The target is a DNA-binding MarR family transcriptional regulator from Pseudokineococcus.

Target sequence: MVDGPHDGEELGVALLVSAARFTRWAGRAADAPMPQALWRALSQLEELGPLRVSTLAALDRTSQPTATALVARLVERGWAEREPDPEDGRAVLVGVSEAGLRRLAEQRRAAARALAPGLGALTPSERADLARGVAVLDRLVAGETPG

Starting antibody Fv, numbered sequentially along each chain: VH: EVKLHQSGAELVNPGASVKISCKAPGYTSTDYFMEWVKQRPGHGLEWIGEIDIGSGITNYNEKFKDKATFTADTSSNTAYMQLSSLTSDDSAVYYCAKDEGHYWGQGTTVTVSS VL: DIELTQSPSSMYASLGERVTITCKASQDIMDEVNWFQQKPGKSPKTLIYHASKLKDGVPSRFSGSGSGQDYSLIISSLEFEDMGIYYCLQVISLPFTFGGGTKLELK

Folding the sequences together gives this model.
Amino acid sequence: MVDGPHDGEELGVALLVSAARFTRWAGRAADAPMPQALWRALSQLEELGPLRVSTLAALDRTSQPTATALVARLVERGWAEREPDPEDGRAVLVGVSEAGLRRLAEQRRAAARALAPGLGALTPSERADLARGVAVLDRLVAGETPG
Amino acid sequence: EVKLHQSGAELVNPGASVKISCKAPGYTSTDYFMEWVKQRPGHGLEWIGEIDIGSGITNYNEKFKDKATFTADTSSNTAYMQLSSLTSDDSAVYYCAKDEGHYWGQGTTVTVSS
Amino acid sequence: DIELTQSPSSMYASLGERVTITCKASQDIMDEVNWFQQKPGKSPKTLIYHASKLKDGVPSRFSGSGSGQDYSLIISSLEFEDMGIYYCLQVISLPFTFGGGTKLELK
């Protein structure tokens, strides 16, 4: 039986520390030629759906001119599309394209290939435990209120 | 390591056209943009534009949209840049680059005779 | 277009000296700046990408720092082979734009 908020706090600290260590380890293993700003914007469009440029600027904590330039590049490369906002026909939404989704999938596979040697060293039991942990983490994050 | 190989030097007459090639290794994915860059003797670097090898999508620097034309052969993982209506201002070394300049070709010198 | 201003345009430095080259962007480029070295008669060579990530095979005396509009390339202890011209490049927005270059010569 889990005892109150203190047990959740201890797990939360462990998760944050382990996640930070994993991110650093993964970053050393993967050469990521796609600019991180583009990768992050495409991932946000995939996760949150079509967004206004002002929303992307806020999420990335950057200026509207910079976010506009980033979106224009995504559109010019065929990875994003502009469409009218159905709730306000004067506004424009930016959504990820099919080509953008394929590009994201490719980048994820490349990152996964860089991690494969380390993951390959896991026992079957450790792999099963990790898979269950990933599923729990996905469920936890899916309940988070969008910002 | 990705090694990009460009076609050889060109000596051409004013008003002519030239076509430069840039080949990436066959084992490399074709889902990427190849960049083209100009360097005049004693000058800096200037981005001309890019082409997606797989899809053929092109983006041009406005300065070069009437000068350069990009094509690609996906099956050979090769990008091409044609320069038209050549003048002395077009005499330069031209580079291809992959992954936002992570890898560079060896350069192709174009000399426009007077 | 995003303008990149490099400083200095040229400099002399001694072996073992710490060298700093700066690149100022006309707007926030979100750390999407790459640094290149070009030796006479050679193609550019990538040193740093994403403002601070060292490309594999590049000596650890090279580093990059900065954020927003202001970025630097640092050589902690200059070696003879480091002579050449250094460029920054922004890769956030099309058209991609280079800084004007910094020529580094041995004193």
């Amino acid at each position: 039986m889990v005892d109150g908020p203190h047990d959740g706090e201890e797990l939360g600290v462990a998760l944050l520390v382990s996640a930070a260590r994993f991110t650093r380890w993964a970053g050393r293993a993967a050469d990521a030629p796609m600019p991180q700003a583009l990768w992050r914007a495409l991932s946000q469009l995939e996760e949150l759906g079509p967004l206004r440029v002002s929303t992307l600027a806020a999420l990335d904590r950057t200026s509207q001119p910079t976010a506009t330039a980033l979106v224009a590049r995504l559109v010019e490369r065929g990875w994003a599309e502009r469409e009218p906002d159905p709730e306000d026909g004067r506004a424009v939404l930016v959504g990820v394209s099919e080509a953008g989704l394929r590009r994201l999938a490719e980048q994820r596979r490349a990152a996964a290939r860089a991690l494969a040697p380390g993951l390959g060293a896991l026992t079957p039991s450790e792999r099963a435990d990790l898979a269950r942990g990933v599923a729990v983490l996905d469920r936890l994050v899916a309940g988070e209120t969008p910002g | 390591e990705v090694k990009l190989h460009q076609s050889g030097a060109e000596l051409v007459n004013p008003g002519a056209s030239v076509k430069i090639s840039c080949k990436a290794p066959g084992y490399t994915s074709t889902d990427y943009f190849m960049e083209w860059v100009k360097q005049r003797p004693g000058h800096g670097l200037e981005w001309i534009g890019e082409i997606d090898i797989g899809s053929g999508i092109t983006n041009y620097n406005e300065k070069f949209k009437d000068k350069a034309t990009f094509t690609a052969d996906t099956s050979s993982n090769t990008a091409y840049m044609q320069l038209s209506s050549l003048t002395s201002d077009d005499s330069a070394v031209y580079y291809c680059a992959k992954d936002e300049g992570h890898y560079w070709g060896q350069g192709t010198t174009v000399t426009v005779s007077s | 277009d995003i303008e990149l201003t490099q400083s200095p345009s040229s400099m002399y430095a001694s072996l073992g000296e710490r060298v700093t080259i700066t690149c100022k962007a006309s707007q926030d480029i979100m750390d999407e700046v790459n640094w290149f070295q070009q030796k006479p008669g050679k193609s550019p060579k990538t040193l740093i990408y994403h403002a601070s990530k060292l490309k594999d095979g590049v000596p650890s005396r090279f580093s990059g720092s900065g954020s927003g509009q202001d970025y630097s390339l640092i050589i902690s202890s200059l070696e003879f082979e480091d002579m050449g011209i250094y460029y920054c490049l922004q890769v956030i927005s099309l058209p991609f734009t280079f800084g004007g270059g910094t020529k580094l010569e041995l004193k």

All structures and binding effects described here come from computer prediction, and none has been measured.

## Design 1

The starting Fv, as the first parent sequence, receives heavy p.Phe33Ser, p.Ile57Tyr and p.Asn59Glu, plus light p.Lys53Gln. Heavy Phe33 (CDR-H1) rests against target Arg77 and Trp79. In CDR-H2, Ile57 grazes target Glu76 through Gly78, while Asn59 lies against Glu76 and hydrogen-bonds to its backbone. Light Lys53 (CDR-L2) hydrogen-bonds to the backbone of target Gly27 and Ala30.

Together, the substitutions are predicted to impair binding severely, and the complex cannot be modelled reliably. Losing an aromatic ring and placing an acid beside target Glu76 are both plausible costs, but their effects cannot be separated here.

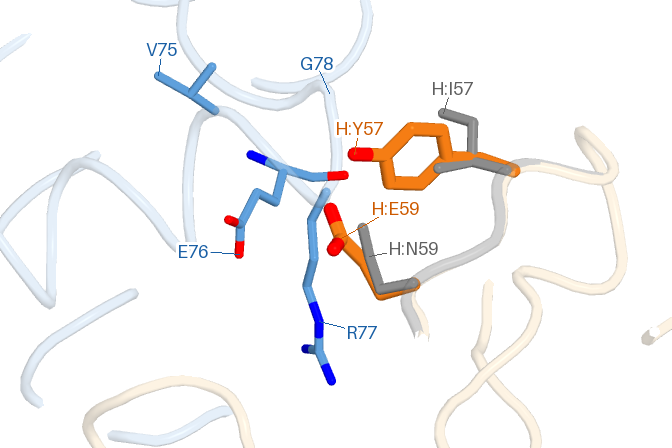
Heavy p.Ile57Tyr and p.Asn59Glu are overlaid on the parent's pose near target Glu76 and Arg77, with old side chains gray, new ones orange and target residues blue. These views use one predicted model apiece and draw its polar contacts as dashes; a bond that most other predictions lack is treated as absent in the text.

## Design 2

This design combines heavy p.Phe33Val and p.Ile57Phe with light p.Glu32Trp and p.Phe96Trp. The heavy positions again face the region of target Arg77. Light Glu32 (CDR-L1) touches target Pro35 and Ala37 and hydrogen-bonds to the backbone of Gln36 and Ala37. Light Phe96 (CDR-L3) lies against target Arg73.

A large impairment of binding is predicted, with no dependable pose. Tryptophan cannot accept backbone hydrogen bonds as a carboxylate does, and the added bulk may crowd the interface, although any of the substitutions could contribute.

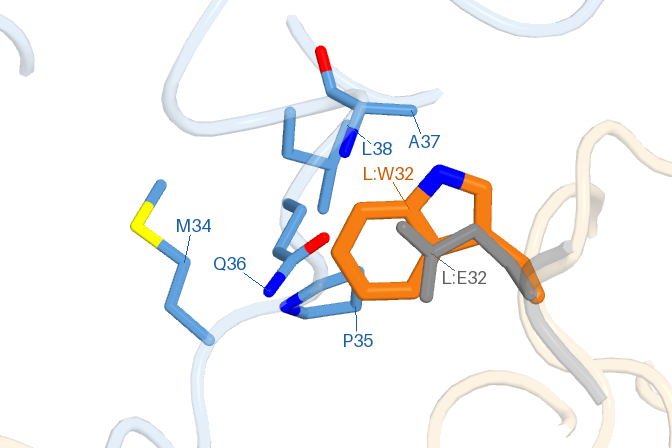
Light p.Glu32Trp is superimposed on the parent's pose beside target Pro35, Gln36 and Ala37.

## Design 3

Light p.Ile92Lys changes a CDR-L3 residue that only brushes target Ala37, Ala69, Leu70 and Arg73.

This single substitution is predicted to impair binding greatly, and the Fv's placement becomes uncertain. A likely explanation is that lysine brings a positive charge into a mostly nonpolar patch next to target Arg73. Even a position with faint contacts can restrict which chemistry fits.

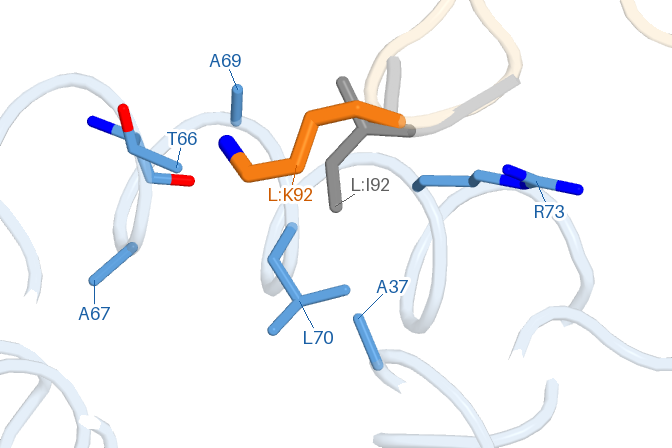
Light p.Ile92Lys is overlaid on the parent's pose among target Ala37, Ala69, Leu70 and Arg73.

## Design 4

Heavy p.His102Gly removes a CDR-H3 side chain that hydrogen-bonds to target Asp31.

The change is predicted to impair binding sharply, leaving no trustworthy model of the complex. The lost hydrogen bond may matter, but glycine also gives the backbone more freedom and could loosen the loop that presents heavy Glu100 to target Arg73 and Arg77.

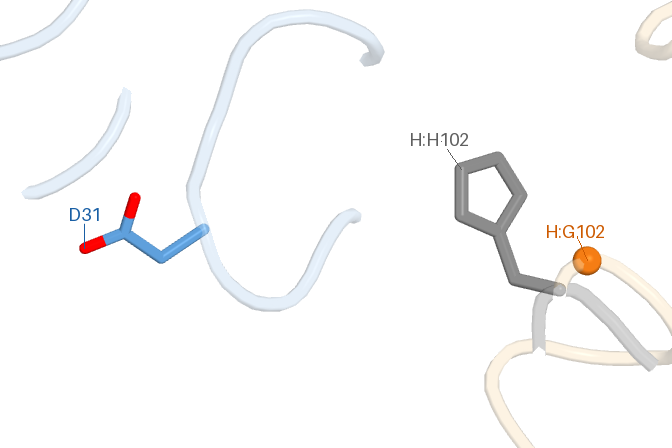
Heavy p.His102Gly is shown with target Asp31.

## Design 5

Light p.Ser93Gly shortens a CDR-L3 residue that sits against target Ala69.

The substitution is predicted to improve binding, and this design becomes the parent sequence. Gly93 makes only glancing contact with target Ala69 and Arg73. Elsewhere, light His50 gains a hydrogen bond to target Gln36 while losing its bond to the Ala32 backbone and its contact with Pro35. Heavy Ser29 loses its hydrogen bond to target Glu106. Glycine may let the loop settle more comfortably against the target helix, but the contacts alone do not explain the gain.

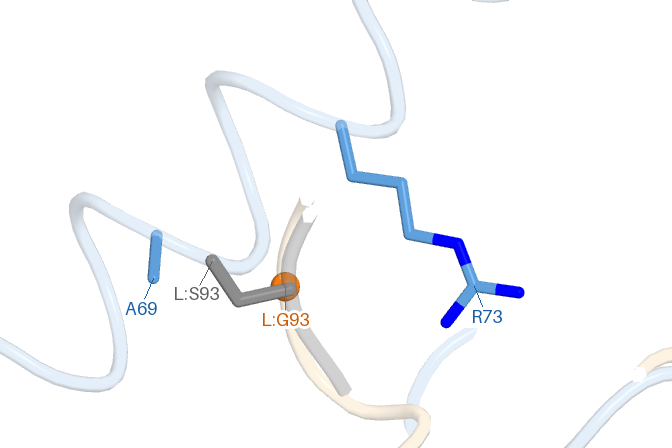
Light p.Ser93Gly is shown beside target Ala69 and Arg73.

## Design 6

Heavy p.Glu50Gln and p.Ile57Leu accompany light p.Gly93Ile and p.Phe96Thr. Heavy Glu50 (CDR-H2) forms a salt bridge with target Arg77, which Ile57 skims. Light Gly93 lies near target Ala69 and Arg73, and Phe96 rests on that same arginine.

This combination is predicted to impair binding greatly and yields no reliable pose. It neutralizes a partner of target Arg77, takes a ring away from Arg73 and adds bulk where glycine was favored. Each is a possible cause.

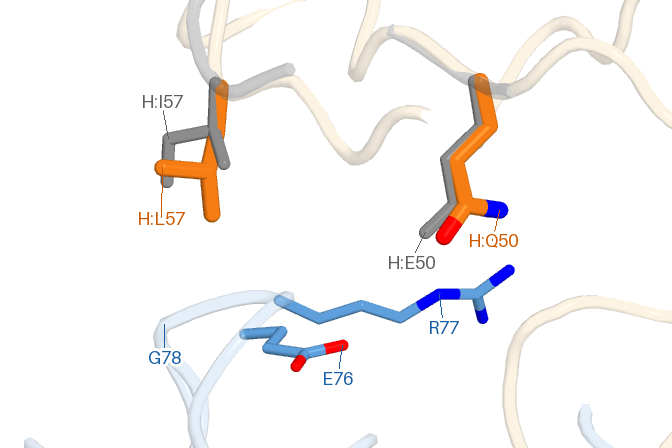
Heavy p.Ile57Leu and p.Glu50Gln are placed on the parent's pose near target Glu76, Arg77 and Gly78.

## Design 7

Heavy p.Phe33Ser is now made alone, removing the ring that lies against target Arg77 and Trp79.

It is predicted to impair binding, though less drastically than the combination in design 1. Ser33 hardly reaches target Arg77. Heavy Glu35 loses its salt bridge to that arginine, and heavy Asn59 loses its bond to the target Glu76 backbone. New contacts do not compensate: heavy Asp31 pairs with target Arg103, and heavy His102 and light Tyr49 meet target Pro33. The ring probably both covers the target surface and holds Arg77 in position for its acidic partners.

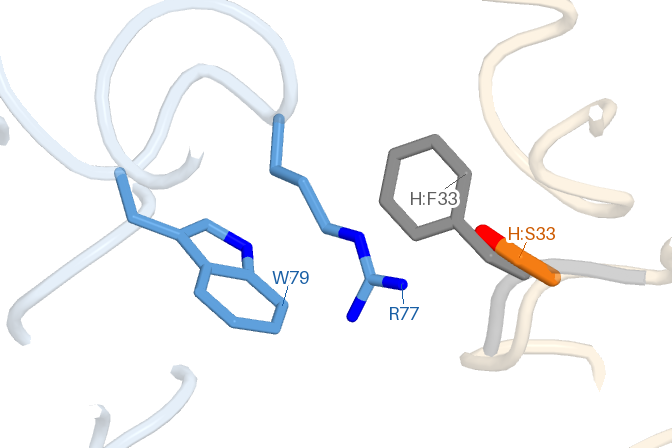
Heavy p.Phe33Ser is shown with target Arg77 and Trp79.

## Design 8

The substitutions are heavy p.Glu35Asp and p.Glu100Ile, with light p.His50Thr and p.Ile92Phe. Heavy Glu35 (CDR-H1) forms a salt bridge with target Arg77. Heavy Glu100 (CDR-H3) bridges target Arg73 and Arg77 and touches Pro35. Light His50 (CDR-L2) contacts and hydrogen-bonds to target Gln36, while Ile92 skims the patch around target Leu70.

The set is predicted to impair binding severely, and no convincing pose emerges. Isoleucine cannot balance the arginines' charge, and the shorter acid at heavy position 35 may fall short of Arg77. The light substitutions could also contribute.

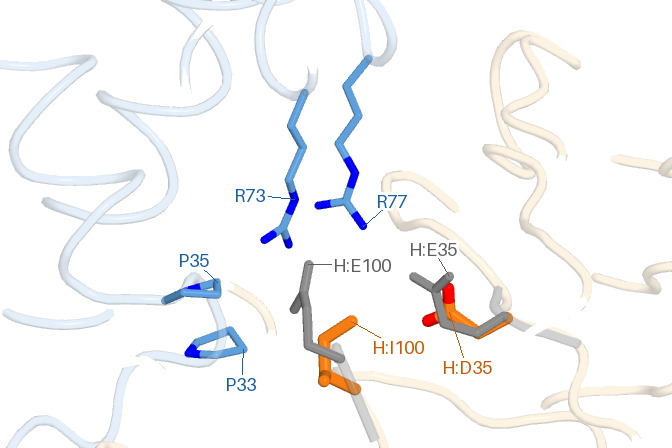
Heavy p.Glu100Ile and p.Glu35Asp are superimposed on the parent's pose near target Pro35, Arg73 and Arg77.

## Design 9

Heavy p.Phe33Tyr adds a hydroxyl to the ring facing target Arg77 and Trp79.

Predicted binding is essentially unchanged, so the parent sequence stays. Tyr33 keeps the ring's contacts and adds a hydrogen bond to the target Arg77 backbone. Alongside design 7, this suggests that the ring is what matters. The new bond may merely repay the cost of removing water from the hydroxyl.

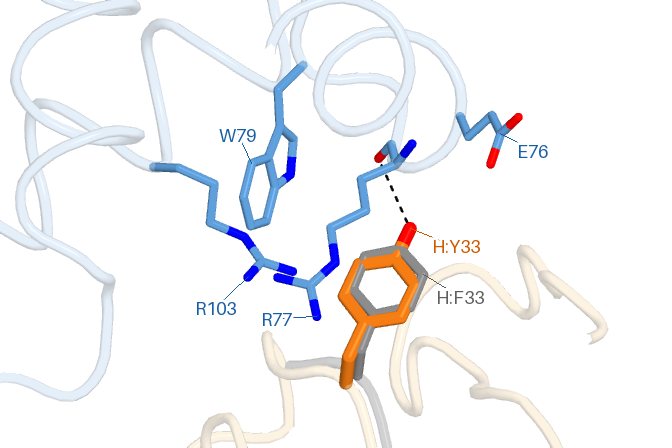
Heavy p.Phe33Tyr is shown among target Glu76, Arg77, Trp79 and Arg103.

## Design 10

Heavy p.Glu50Tyr and p.Ile57Tyr are joined by light p.Gln27Met and p.Tyr49Asn. Heavy Glu50 pairs with target Arg77, and Ile57 lies at the edge of the same site. Light Gln27 (CDR-L1) hydrogen-bonds to target Thr66, and the light framework residue Tyr49 hydrogen-bonds to target Asp31.

The changes are predicted to impair binding greatly, with no well-defined complex. Removing a salt bridge while disturbing hydrogen bonds elsewhere probably costs too much, though no single substitution can be blamed.

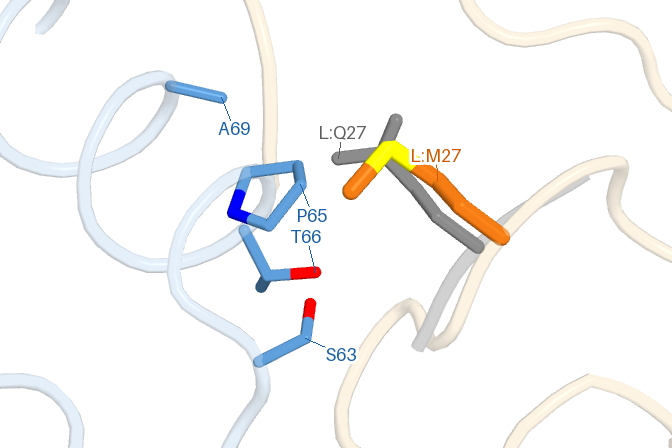
Light p.Gln27Met is overlaid on the parent's pose beside target Ser63, Pro65 and Thr66.

## Design 11

This design carries heavy p.Phe33Met, p.Glu50Asp and p.His102Trp, plus light p.Asp28Leu. Heavy Phe33 and Glu50 both engage target Arg77, with Phe33 also touching Trp79. In this parent, heavy His102 only grazes target Pro33. Light Asp28 (CDR-L1) hydrogen-bonds to target Thr62 and, through its backbone, to Thr66.

Binding is predicted to be strongly impaired, and the pose is unresolved. Leucine offers no side-chain hydrogen bond, while the Arg77 site loses its ring and receives a shorter acid. These explanations remain untested individually.

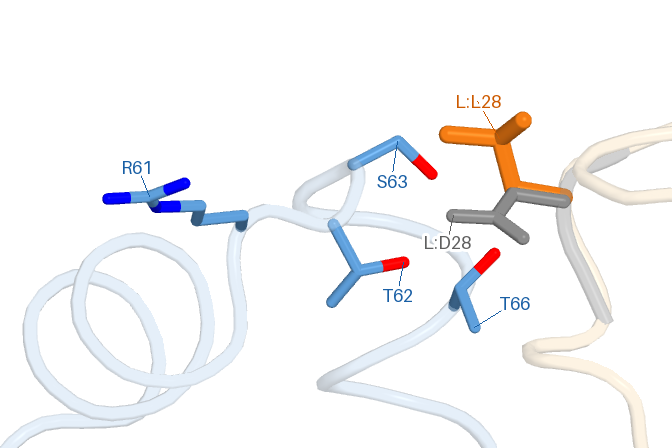
Light p.Asp28Leu is placed on the parent's pose near target Thr62 and Thr66.

## Design 12

Heavy p.Tyr32Lys and p.Glu100Asp are combined with light p.Ser52Asp and p.Lys55Ala. Heavy Glu100 touches target Pro35 and forms salt bridges with Arg73 and Arg77. Heavy Tyr32 (CDR-H1) and light Ser52 and Lys55 (CDR-L2) have no persistent contact with the target.

The group is predicted to improve binding, and all of it passes into the new parent sequence. Asp100 keeps the same contacts, and the other new residues still make no lasting ones. A shorter acid may hold the arginines with less flexibility, or the other changes may adjust loop shape or overall charge. The contacts do not reveal which substitution helps.

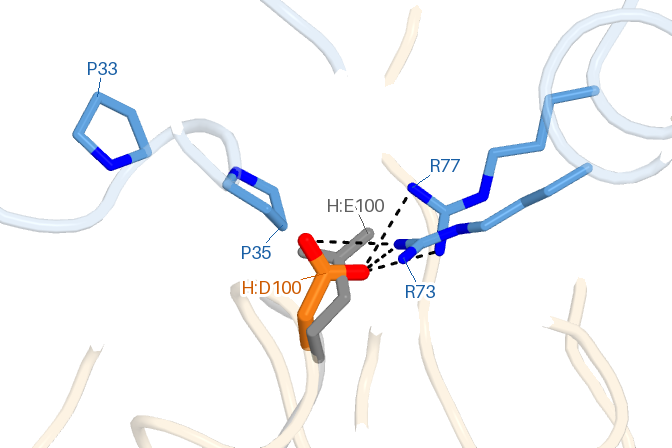
Heavy p.Glu100Asp is shown with target Pro33, Pro35, Arg73 and Arg77.

## Design 13

Light p.Leu54Phe enlarges a CDR-L2 residue that has no regular contact with the target.

The substitution leaves predicted binding about the same and is not kept. Phe54 also stays clear of the target, which probably explains the lack of effect.

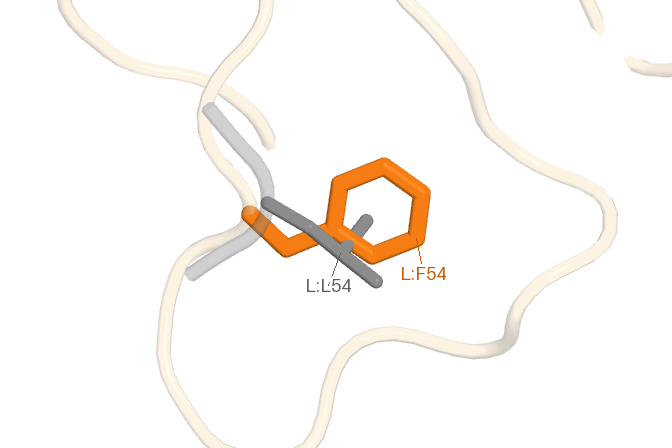
Light p.Leu54Phe is shown with no target residue close enough to draw.

## Design 14

Light p.Ile92Leu moves the branch point of a side chain that lightly touches target Ala37, Leu38, Thr66, Ala69, Leu70 and Arg73.

No appreciable change in binding is predicted, and the parent sequence is retained. Leu92 settles against target Thr66. Given the result with lysine, this position appears to tolerate a different aliphatic shape much better than a positive charge.

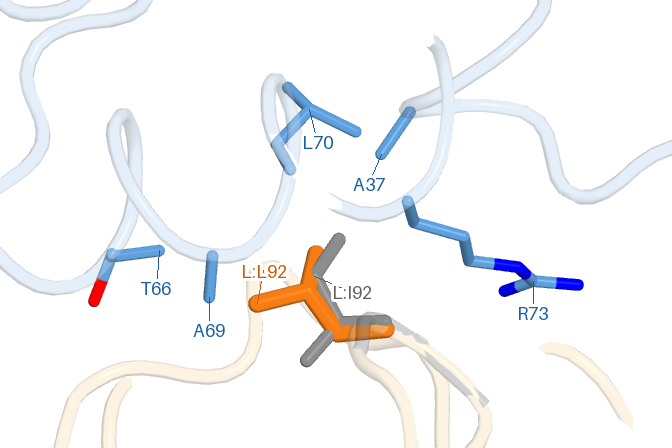
Light p.Ile92Leu is shown among target Ala37, Thr66, Ala69, Leu70 and Arg73.

## The resulting Fv

Design 12 is the best overall and is predicted to bind far better than the starting Fv, with moderate confidence in its modelled interface. It carries heavy p.Tyr32Lys and p.Glu100Asp and light p.Ser52Asp, p.Lys55Ala and p.Ser93Gly.

Final sequence: VH: EVKLHQSGAELVNPGASVKISCKAPGYTSTDKFMEWVKQRPGHGLEWIGEIDIGSGITNYNEKFKDKATFTADTSSNTAYMQLSSLTSDDSAVYYCAKDDGHYWGQGTTVTVSS VL: DIELTQSPSSMYASLGERVTITCKASQDIMDEVNWFQQKPGKSPKTLIYHADKLADGVPSRFSGSGSGQDYSLIISSLEFEDMGIYYCLQVIGLPFTFGGGTKLELK

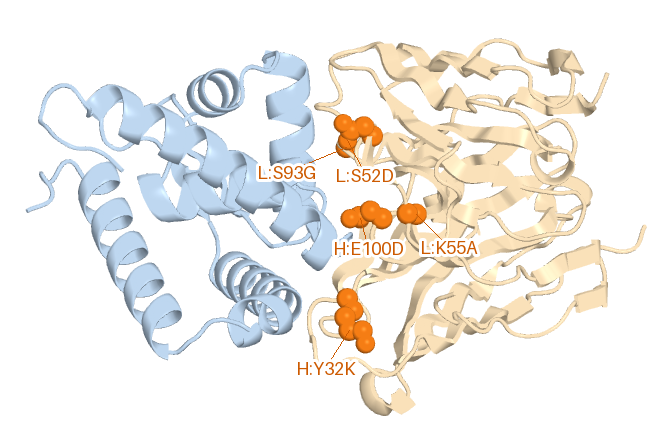
The final complex shows the target in pale blue and the Fv in pale orange, with side chains that differ from the start as orange spheres.

## What this target wants

The predictions favor acidic and aromatic side chains around target Arg73 and Arg77. Heavy Glu35, Glu50 and Asp100 supply the salt bridges. Heavy position 33 needs a ring, either phenylalanine or tyrosine, against target Arg77 and Trp79, while light Leu94 and Phe96 cover target Arg73. Nearby, glycine is preferred to serine at light position 93, and isoleucine or leucine suits light position 92.

The rest of the modelled interface is largely polar. Light Gln27 and Asp28 hydrogen-bond to the target Thr62 and Thr66 site, where light Met30 adds nonpolar contact. Light Glu32 and His50 engage the region of target Gln36, light Tyr49 bonds to target Asp31, and heavy Asn59 bonds to the target Glu76 backbone. Light Asp56 sits close to target Asp31, a possible repulsion that remains unexplored.

The clearest predicted liabilities are lysine at light position 92, serine at heavy position 33 and glycine at heavy position 102. Every design that removes an acidic partner of the arginines also fares much worse, although always alongside other substitutions. The predictions therefore favor keeping those charges and making small changes around them.